Biochemist: The target is the flagellar assembly factor FliW, from Eubacteriales: MVIQTTRFGEIEVDEKKIIEFEKGIPGIEELKRFIFLTPKESYPIFFLQSIDEKDIALPVVNPYDFKADYNPKVKESVFKEIEIESDEDILVLNVAVVPKDLKKMTVNLAAPILINIKKFKAKQVILDDKQYSIREPMYNMLVSLIQQGGKDDAGAVTQEG

The starting minibinder is: NNFDPDPDSPNGRYRAFLMFKADVLIDEIRRIENGEIGGMTEEEAREHKERSEEQLRLVLRRL

Structure prediction before any mutation:
């Protein structure tokens, strides 16, 4: 299928890769269908683009690129809810806040998004243990990742339109 | 190609990030060419420069 997006124009979406948030994402619960976009030009920033709202694309990062020892304690009930059967099924993404002053960019490490990459079911989990910040500074590591080049610039999860 | 003069809009923020990334890459390429980054062999420096140039081309194509 083809969708219109404010940031990426017209894109072609593989319907089999549409990610379902059964209860939506906190703050935008009405939006339940997303596609994961990995534009090479914006690495290390990726996007969860809403299928249903062209203006909504959440900037997300792979937290392990920014904090290699990231280890969120997620309840087993969450894994059951999104039908995780193996650790290999899990993709972890964290929402970035991209302000006008890019030196103030932060990542919410306290609320990871878990995606089942086999079943395409997902949930944003609010962690209980307060170990991780909702506003973790990311600017210095972001610059470092850009300077290292796109070593891991593998293809997008979806086709561009 | 979407024109949006508001730098705080979603498209304006995306373009602002891409311009920032281009600046980082341009400076990194310049530093490699001038020998300002230590701890690299000649081959490592060449490979690093090539990766940065590839990324810069992708960024500029999207701008």
């Amino acid at each position: 299928m083809v969708i219109q997006t404010t940031r990426f124009g017209e894109i072609e979406v593989d319907e089999k890769k549409i990610i379902e948030f059964e209860k939506g994402i906190p703050g935008i619960e009405e939006l339940k269908r997303f596609i994961f976009l990995t534009p090479k030009e914006s690495y290390p920033i990726f996007f969860l683009q809403s299928i249903d709202e062209k203006d909504i694309a959440l900037p997300v990062v792979n937290p392990y690129d920014f904090k290699a020892d990231y280890n969120p304690k997620v309840k087993e009930s969450v894994f059951k809810e999104i039908e995780i059967e193996s650790d290999e099924d899990i993709l972890v993404l964290n929402v970035a806040v991209v302000p006008k002053d890019l030196k103030k960019m932060t990542v919410n490490l306290a609320a990871p998004i878990l995606i089942n990459i086999k079943k395409f079911k997902a949930k944003q989990v609010i962690l209980d243990d307060k170990q991780y910040s909702i506003r973790e500074p990311m600017y210095n590591m972001l610059v470092s990742l850009i300077q290292q080049g796109g070593k891991d610039d593998a293809g997008a999860v979806t086709q561009e339109g | 190609n979407n024109f949006d003069p508001d730098p705080d809009s979603p498209n304006g923020r995306y373009r602002a990030f891409l311009m920032f990334k281009a600046d980082v890459l341009i400076d990194e390429i310049r530093r490699i060419e001038n020998g300002e980054i230590g701890g690299m062999t000649e081959e490592e420096a060449r490979e690093h420069k090539e990766r940065s140039e590839e990324q810069l081309r992708l960024v500029l194509r999207r701008l």

Structural biologist: All structures and binding outcomes here are computed, and none has been measured.

Biochemist: The first variant is Asn1Gln/Leu58Ile. Binder Asn1 has no steady contact, while Leu58, in helix 2, rests against target Lys40 and Glu41. Suppose I claim it binds better. Do you agree?

Structural biologist: Yes, it is predicted to bind better, and becomes our template for further mutations. Gln1 stays free and Ile58 keeps the same partners, so the contacts don't explain the gain.

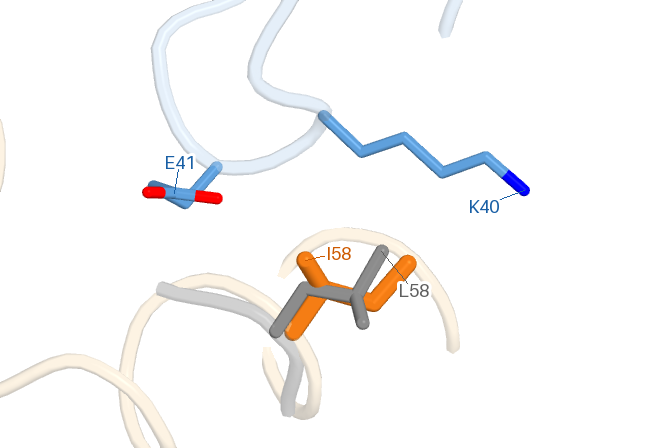
Leu58Ile beside target Lys40 and Glu41, with the old side chain gray, the new one orange and target residues blue. Throughout, dashed lines are the polar contacts of just the one model drawn; the text counts only contacts that most of the models share.

Biochemist: In Gln1Asn/Ala45Lys, neither original residue steadily touches FliW. How does it compare with the template?

Structural biologist: Predicted binding is comparable, so the template stays. Neither replacement engages the target, which hints that Ile58 mattered more than Gln1 earlier.

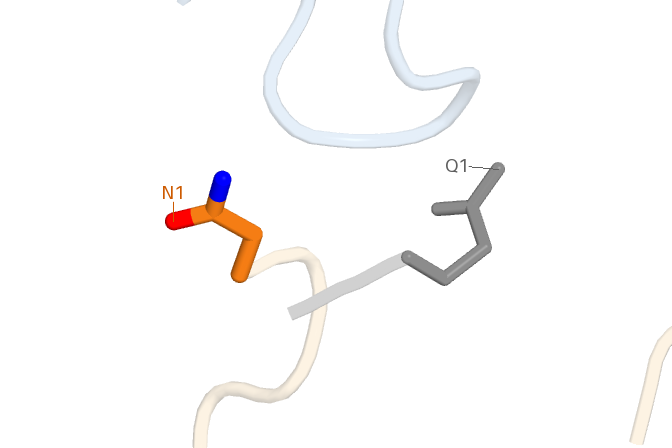
Gln1Asn, with the old binder overlaid on the new pose and no target residue close enough to draw.

Biochemist: Binder Asp27 has no steady contact, and Ser52 grazes target Gln147 and Gly149. What does Asp27Lys/Ser52Leu do to the interaction?

Structural biologist: It tightens the modelled interaction, and both mutations join the template. Lys27 stays free, while Leu52 packs against target Gln147. That larger nonpolar surface may help, although binder Arg51 loses its hydrogen bond to target Gln148's backbone.

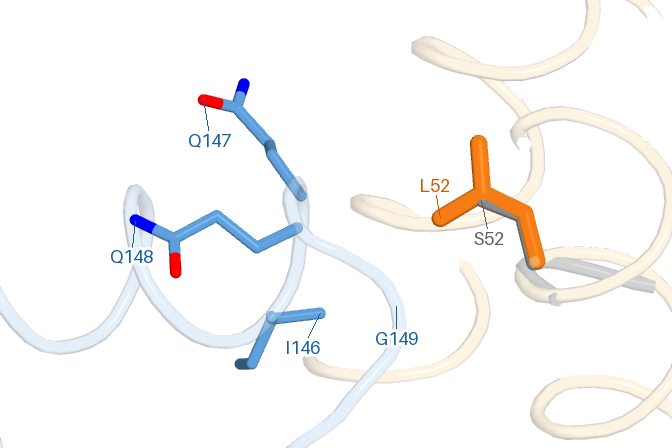
Ser52Leu beside target Ile146, Gln147, Gln148 and Gly149.

Biochemist: In helix 1, Pro10 lies against target Thr6 and Arg7, and Leu18 against Glu41 and Ser42. Does Pro10Gln/Leu18Trp sacrifice binding strength?

Structural biologist: Yes, predicted strength falls sharply, so the template stays. Gln10 hydrogen-bonds to target Arg7, but Trp18 keeps only Glu41. The binder shifts, and its Tyr14 loses target Phe8, Ser42 and the hydrogen bond to Glu41. Tryptophan may be too bulky here.

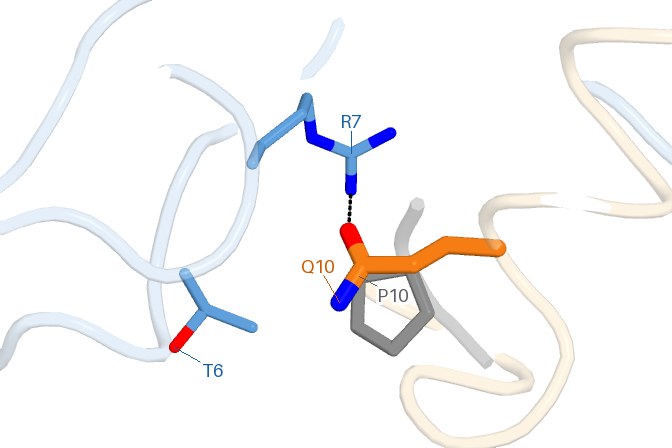
Pro10Gln beside target Thr6 and Arg7.

Biochemist: Binder Glu28 leans on target Gln147, and Gln55 on Gly149. Would you agree that Glu28Ser/Gln55Thr binds better?

Structural biologist: No, it is predicted to bind worse, and we drop it. Both replacements only brush those partners, probably because they are too short.

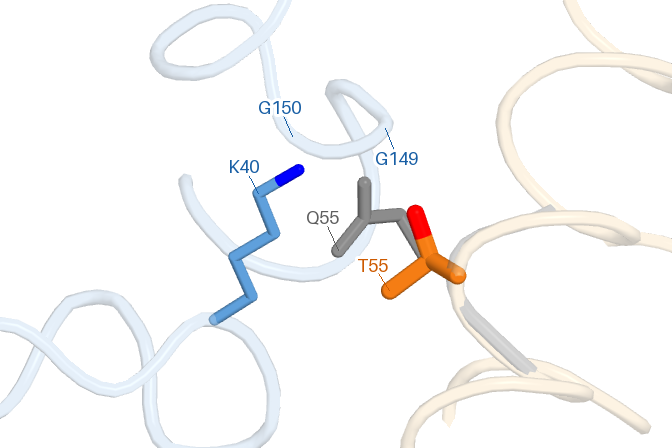
Gln55Thr beside target Lys40, Gly149 and Gly150.

Biochemist: Binder Lys21 hydrogen-bonds to the backbone of target Lys40, Glu41 and Tyr43, and lies against Ile146. Arg51 skims target Gln148, Gly149 and Asp152. How does Lys21Gln/Arg51His compare?

Structural biologist: Predicted binding is far worse, with no reliable placement on FliW, so the template stands. I suspect the loss of lysine, whose charged tip can serve several backbone carbonyls in a way glutamine cannot, though His51 may contribute.

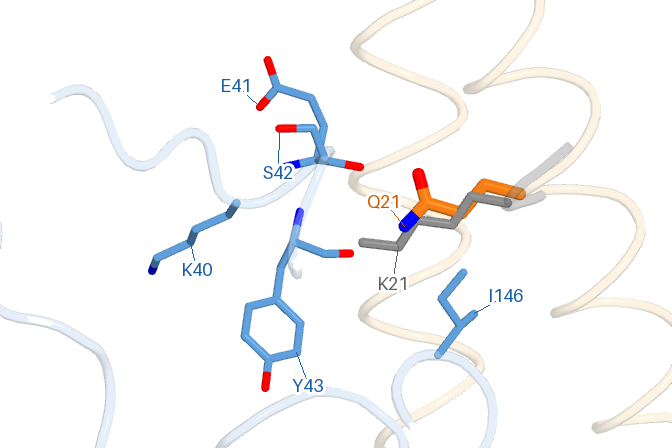
Lys21Gln overlaid on the template's pose, beside target Lys40, Glu41, Ser42, Tyr43 and Ile146.

Biochemist: Binder Tyr14 sits against target Phe8, Glu41, Ser42 and Phe47, hydrogen-bonding to Glu41. His48 touches target Gln148 and hydrogen-bonds to Gln147's backbone. What does Tyr14Thr/His48Ile do?

Structural biologist: It loosens the modelled interaction and is set aside. Thr14 hydrogen-bonds to target Arg7 but gives up the ring's packing, and Ile48, lacking a side-chain donor, just grazes Gln147. Either loss could be responsible.

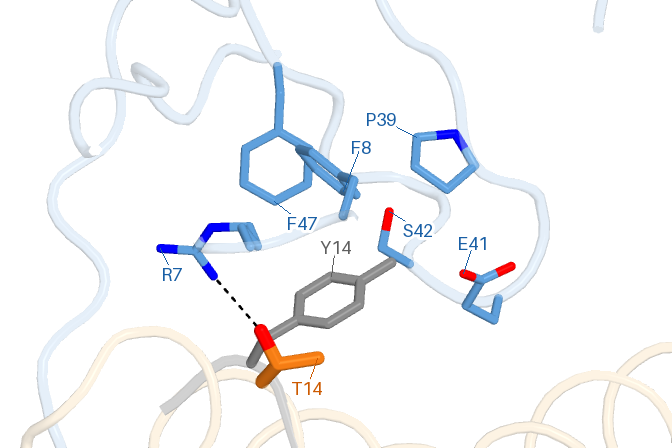
Tyr14Thr beside target Arg7, Phe8, Pro39, Glu41, Ser42 and Phe47.

Biochemist: Binder Phe17 nestles among target Ser42, Ile45, Leu102 and Leu142, and Leu25 meets Ile146. Does Phe17Arg/Leu25Met cost strength?

Structural biologist: Yes, a great deal in the prediction, which finds no convincing pose. We keep the template. A charge in that largely hydrophobic pocket seems a likelier cause than the mild change to methionine.

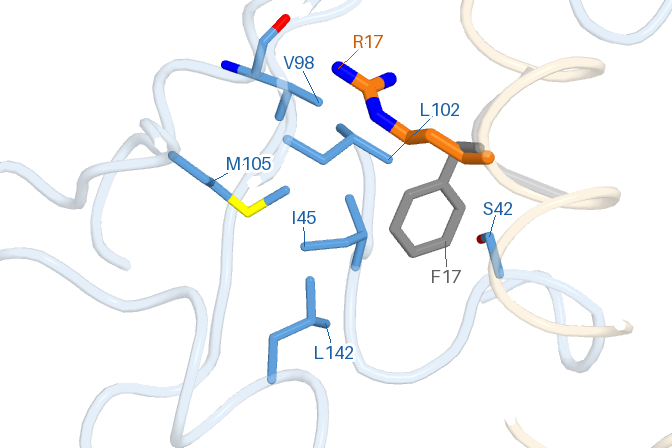
Phe17Arg overlaid on the template's pose, beside target Ser42, Ile45, Val98, Leu102, Met105 and Leu142.

Biochemist: Binder Asn11 brushes target Thr6 and Arg7, and Leu25 rests on Ile146. My claim is that Asn11Tyr/Leu25Phe binds better.

Structural biologist: I disagree: it is predicted to bind worse, and is dropped. Tyr11 packs against target Arg7 and Phe25 keeps Ile146, but binder Phe20, Leu52 and Gln55 lose target Leu142, Gln147 and Gly149, respectively. The added bulk may disturb the fit.

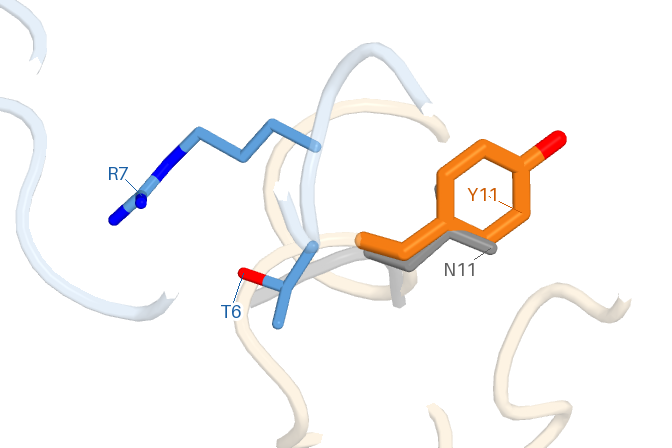
Asn11Tyr beside target Thr6 and Arg7.

Biochemist: Binder Val24 also touches target Ile146, while Arg51 has only glancing contacts. How does Val24Ile/Arg51Lys compare?

Structural biologist: About equally in the prediction, so the template stays. Ile24 additionally reaches target Val143, and Lys51 remains peripheral. There seems to be room for the extra carbon, without a clear reward.

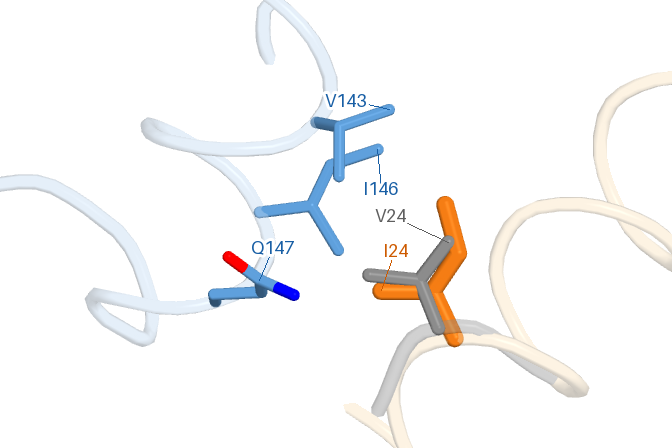
Val24Ile beside target Val143, Ile146 and Gln147.

Biochemist: Asp8, in a binder loop, forms a salt bridge with target Lys100, and Leu25 contacts Ile146. What does Asp8Glu/Leu25Ile do?

Structural biologist: Nothing notable: the modelled interaction holds, and the template stays. Glu8 keeps the salt bridge and Ile25 the packing, presumably because each preserves the original chemistry.

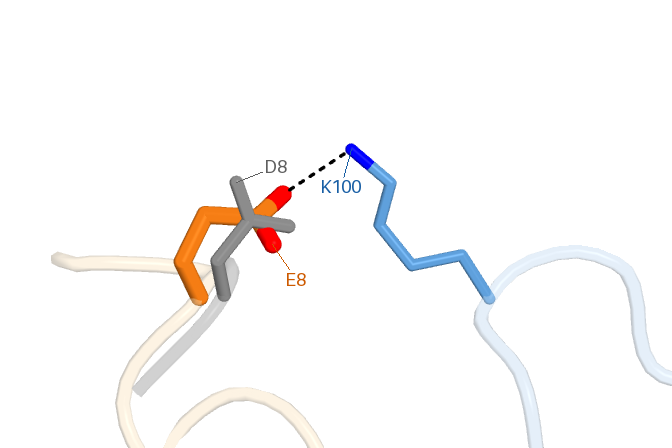
Asp8Glu beside target Lys100.

Biochemist: Binder Leu18 lies against target Glu41 and Ser42, and Leu52 against Gln147. Does Leu18Arg/Leu52Val give up strength?

Structural biologist: Yes, the predicted loss is large, so we discard it. Arg18 touches target Glu41 without a salt bridge and, like tryptophan, loses Ser42. Val52 only skims Gln147 and Gly149. Leucine's shape may suit both sites.

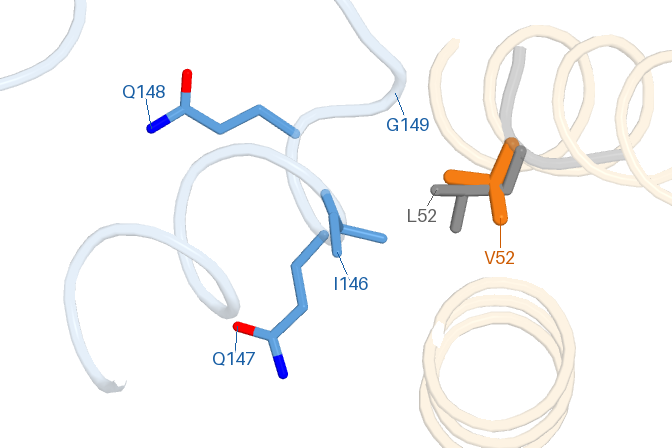
Leu52Val beside target Ile146, Gln147, Gln148 and Gly149.

Biochemist: Neither Asp4, in a binder loop, nor Gly12, in helix 1, steadily touches FliW. Would you agree that Asp4Asn/Gly12Ala binds better?

Structural biologist: Yes, predicted binding improves, and this becomes the template. Neither new residue engages the target. Binder Lys21 gains packing against target Glu41, but so it does in some weaker variants, leaving the contacts uninformative. Alanine might steady the helix.

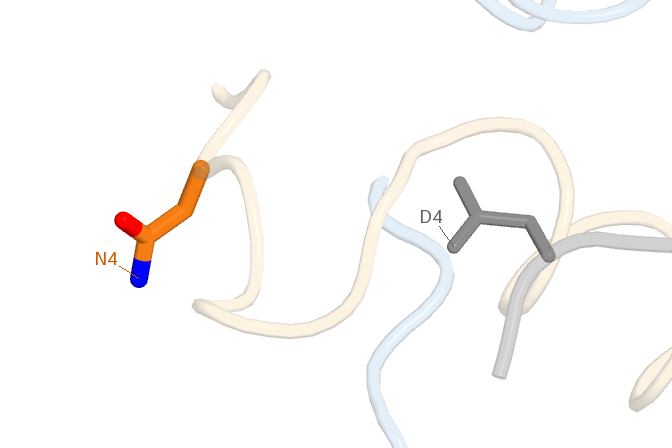
Asp4Asn, with the old binder overlaid on the new pose and no target residue close enough to draw.

Biochemist: Binder Asn2 has no steady partner, while Phe20 sits against target Leu102, Tyr139 and Leu142. How does Asn2Ala/Phe20Met compare?

Structural biologist: Predicted binding is similar, so the template stands. Ala2 stays free, and Met20 keeps Leu102 and Tyr139 but loses Leu142. Binder Phe17 trades target Leu102 for Met105, and Val24 reaches Val143. A flexible hydrophobic chain apparently can replace the ring.

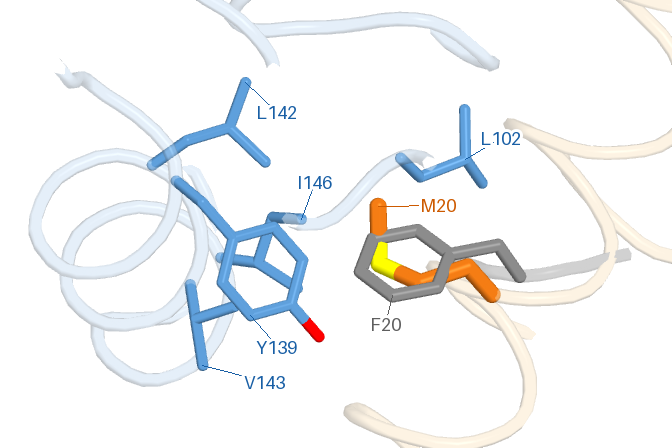
Phe20Met beside target Leu102, Tyr139, Leu142, Val143 and Ile146.

Biochemist: In helix 2, Gln55 meets target Gly149, and Val59 meets Glu41. What does Gln55Tyr/Val59Tyr do?

Structural biologist: It greatly loosens the predicted interaction, leaving no trustworthy pose, and is dropped. The rings may crowd this face of the helix, though I can't separate their effects.

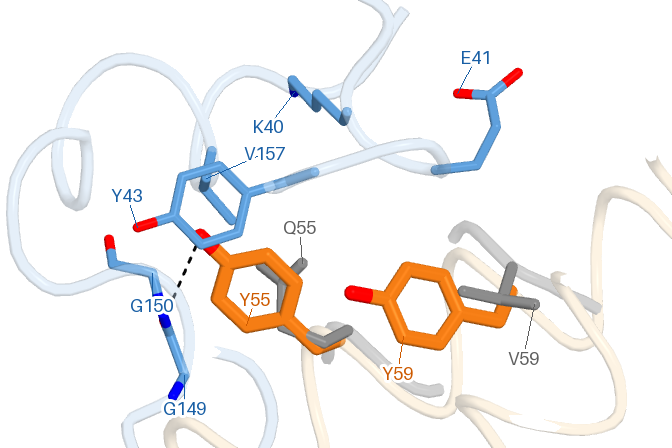
Gln55Tyr/Val59Tyr beside target Lys40, Glu41, Tyr43, Gly149, Gly150 and Val157.

Biochemist: Binder Phe20 covers target Leu102, Tyr139 and Leu142, and Leu52 rests on Gln147. Does Phe20Asp/Leu52Gln sacrifice strength?

Structural biologist: Yes, predicted strength drops steeply, the placement becomes uncertain, and the template stays. Unlike methionine, aspartate would put a charge against a hydrophobic patch, which is probably costly. Gln52 may add to the loss.

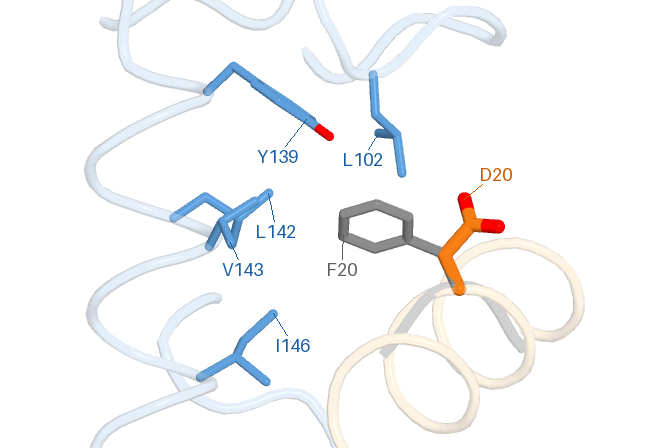
Phe20Asp overlaid on the template's pose, beside target Leu102, Tyr139, Leu142, Val143 and Ile146.

Biochemist: Which design comes out best overall?

Structural biologist: The one carrying Asn1Gln/Asp4Asn/Gly12Ala/Asp27Lys/Ser52Leu/Leu58Ile. It has a confidently modelled interface and is predicted to bind far better than the start: QNFNPDPDSPNARYRAFLMFKADVLIKEIRRIENGEIGGMTEEEAREHKERLEEQLRIVLRRL

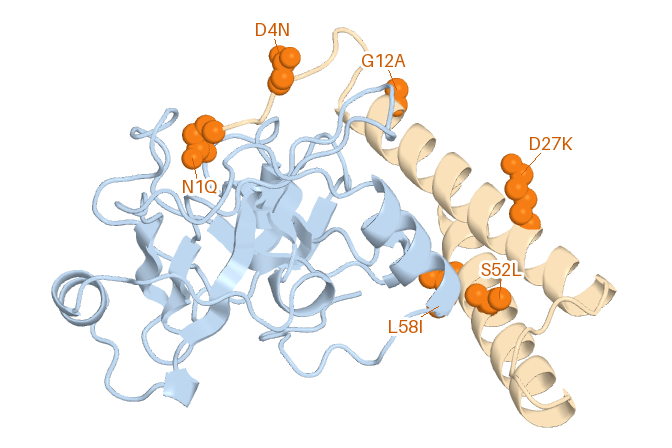
The final complex, with the target pale blue, the binder pale orange and side chains that differ from the start as orange spheres.

Biochemist: What does FliW want from a binder?

Structural biologist: Mutations came in pairs, so individual preferences are inferences. On helix 1, the predictions favor Tyr14 against target Phe8, Glu41 and Phe47, and hydrophobic residues at 17 and 20 for the patch around Leu102 and Leu142. They also favor Leu18 beside target Ser42, Lys21 reaching the backbone of Lys40, Glu41 and Tyr43, and aliphatic residues at 24 and 25 against Ile146.

Around target Gln147 to Gly149, they favor Glu28, His48, Leu52 and Gln55 over the shorter or less polar replacements at 28, 48 and 55, or anything else tried at 52. Binder Ile58 and Val59 pack by target Glu41, while Arg62 and an acidic residue at 8 form salt bridges with Glu41 and Lys100, respectively.

The predictions argue against charges at binder positions 17 and 20, tryptophan or arginine at 18, losing Lys21 or the ring at 14, and adding rings at 11 and 25 or at 55 and 59.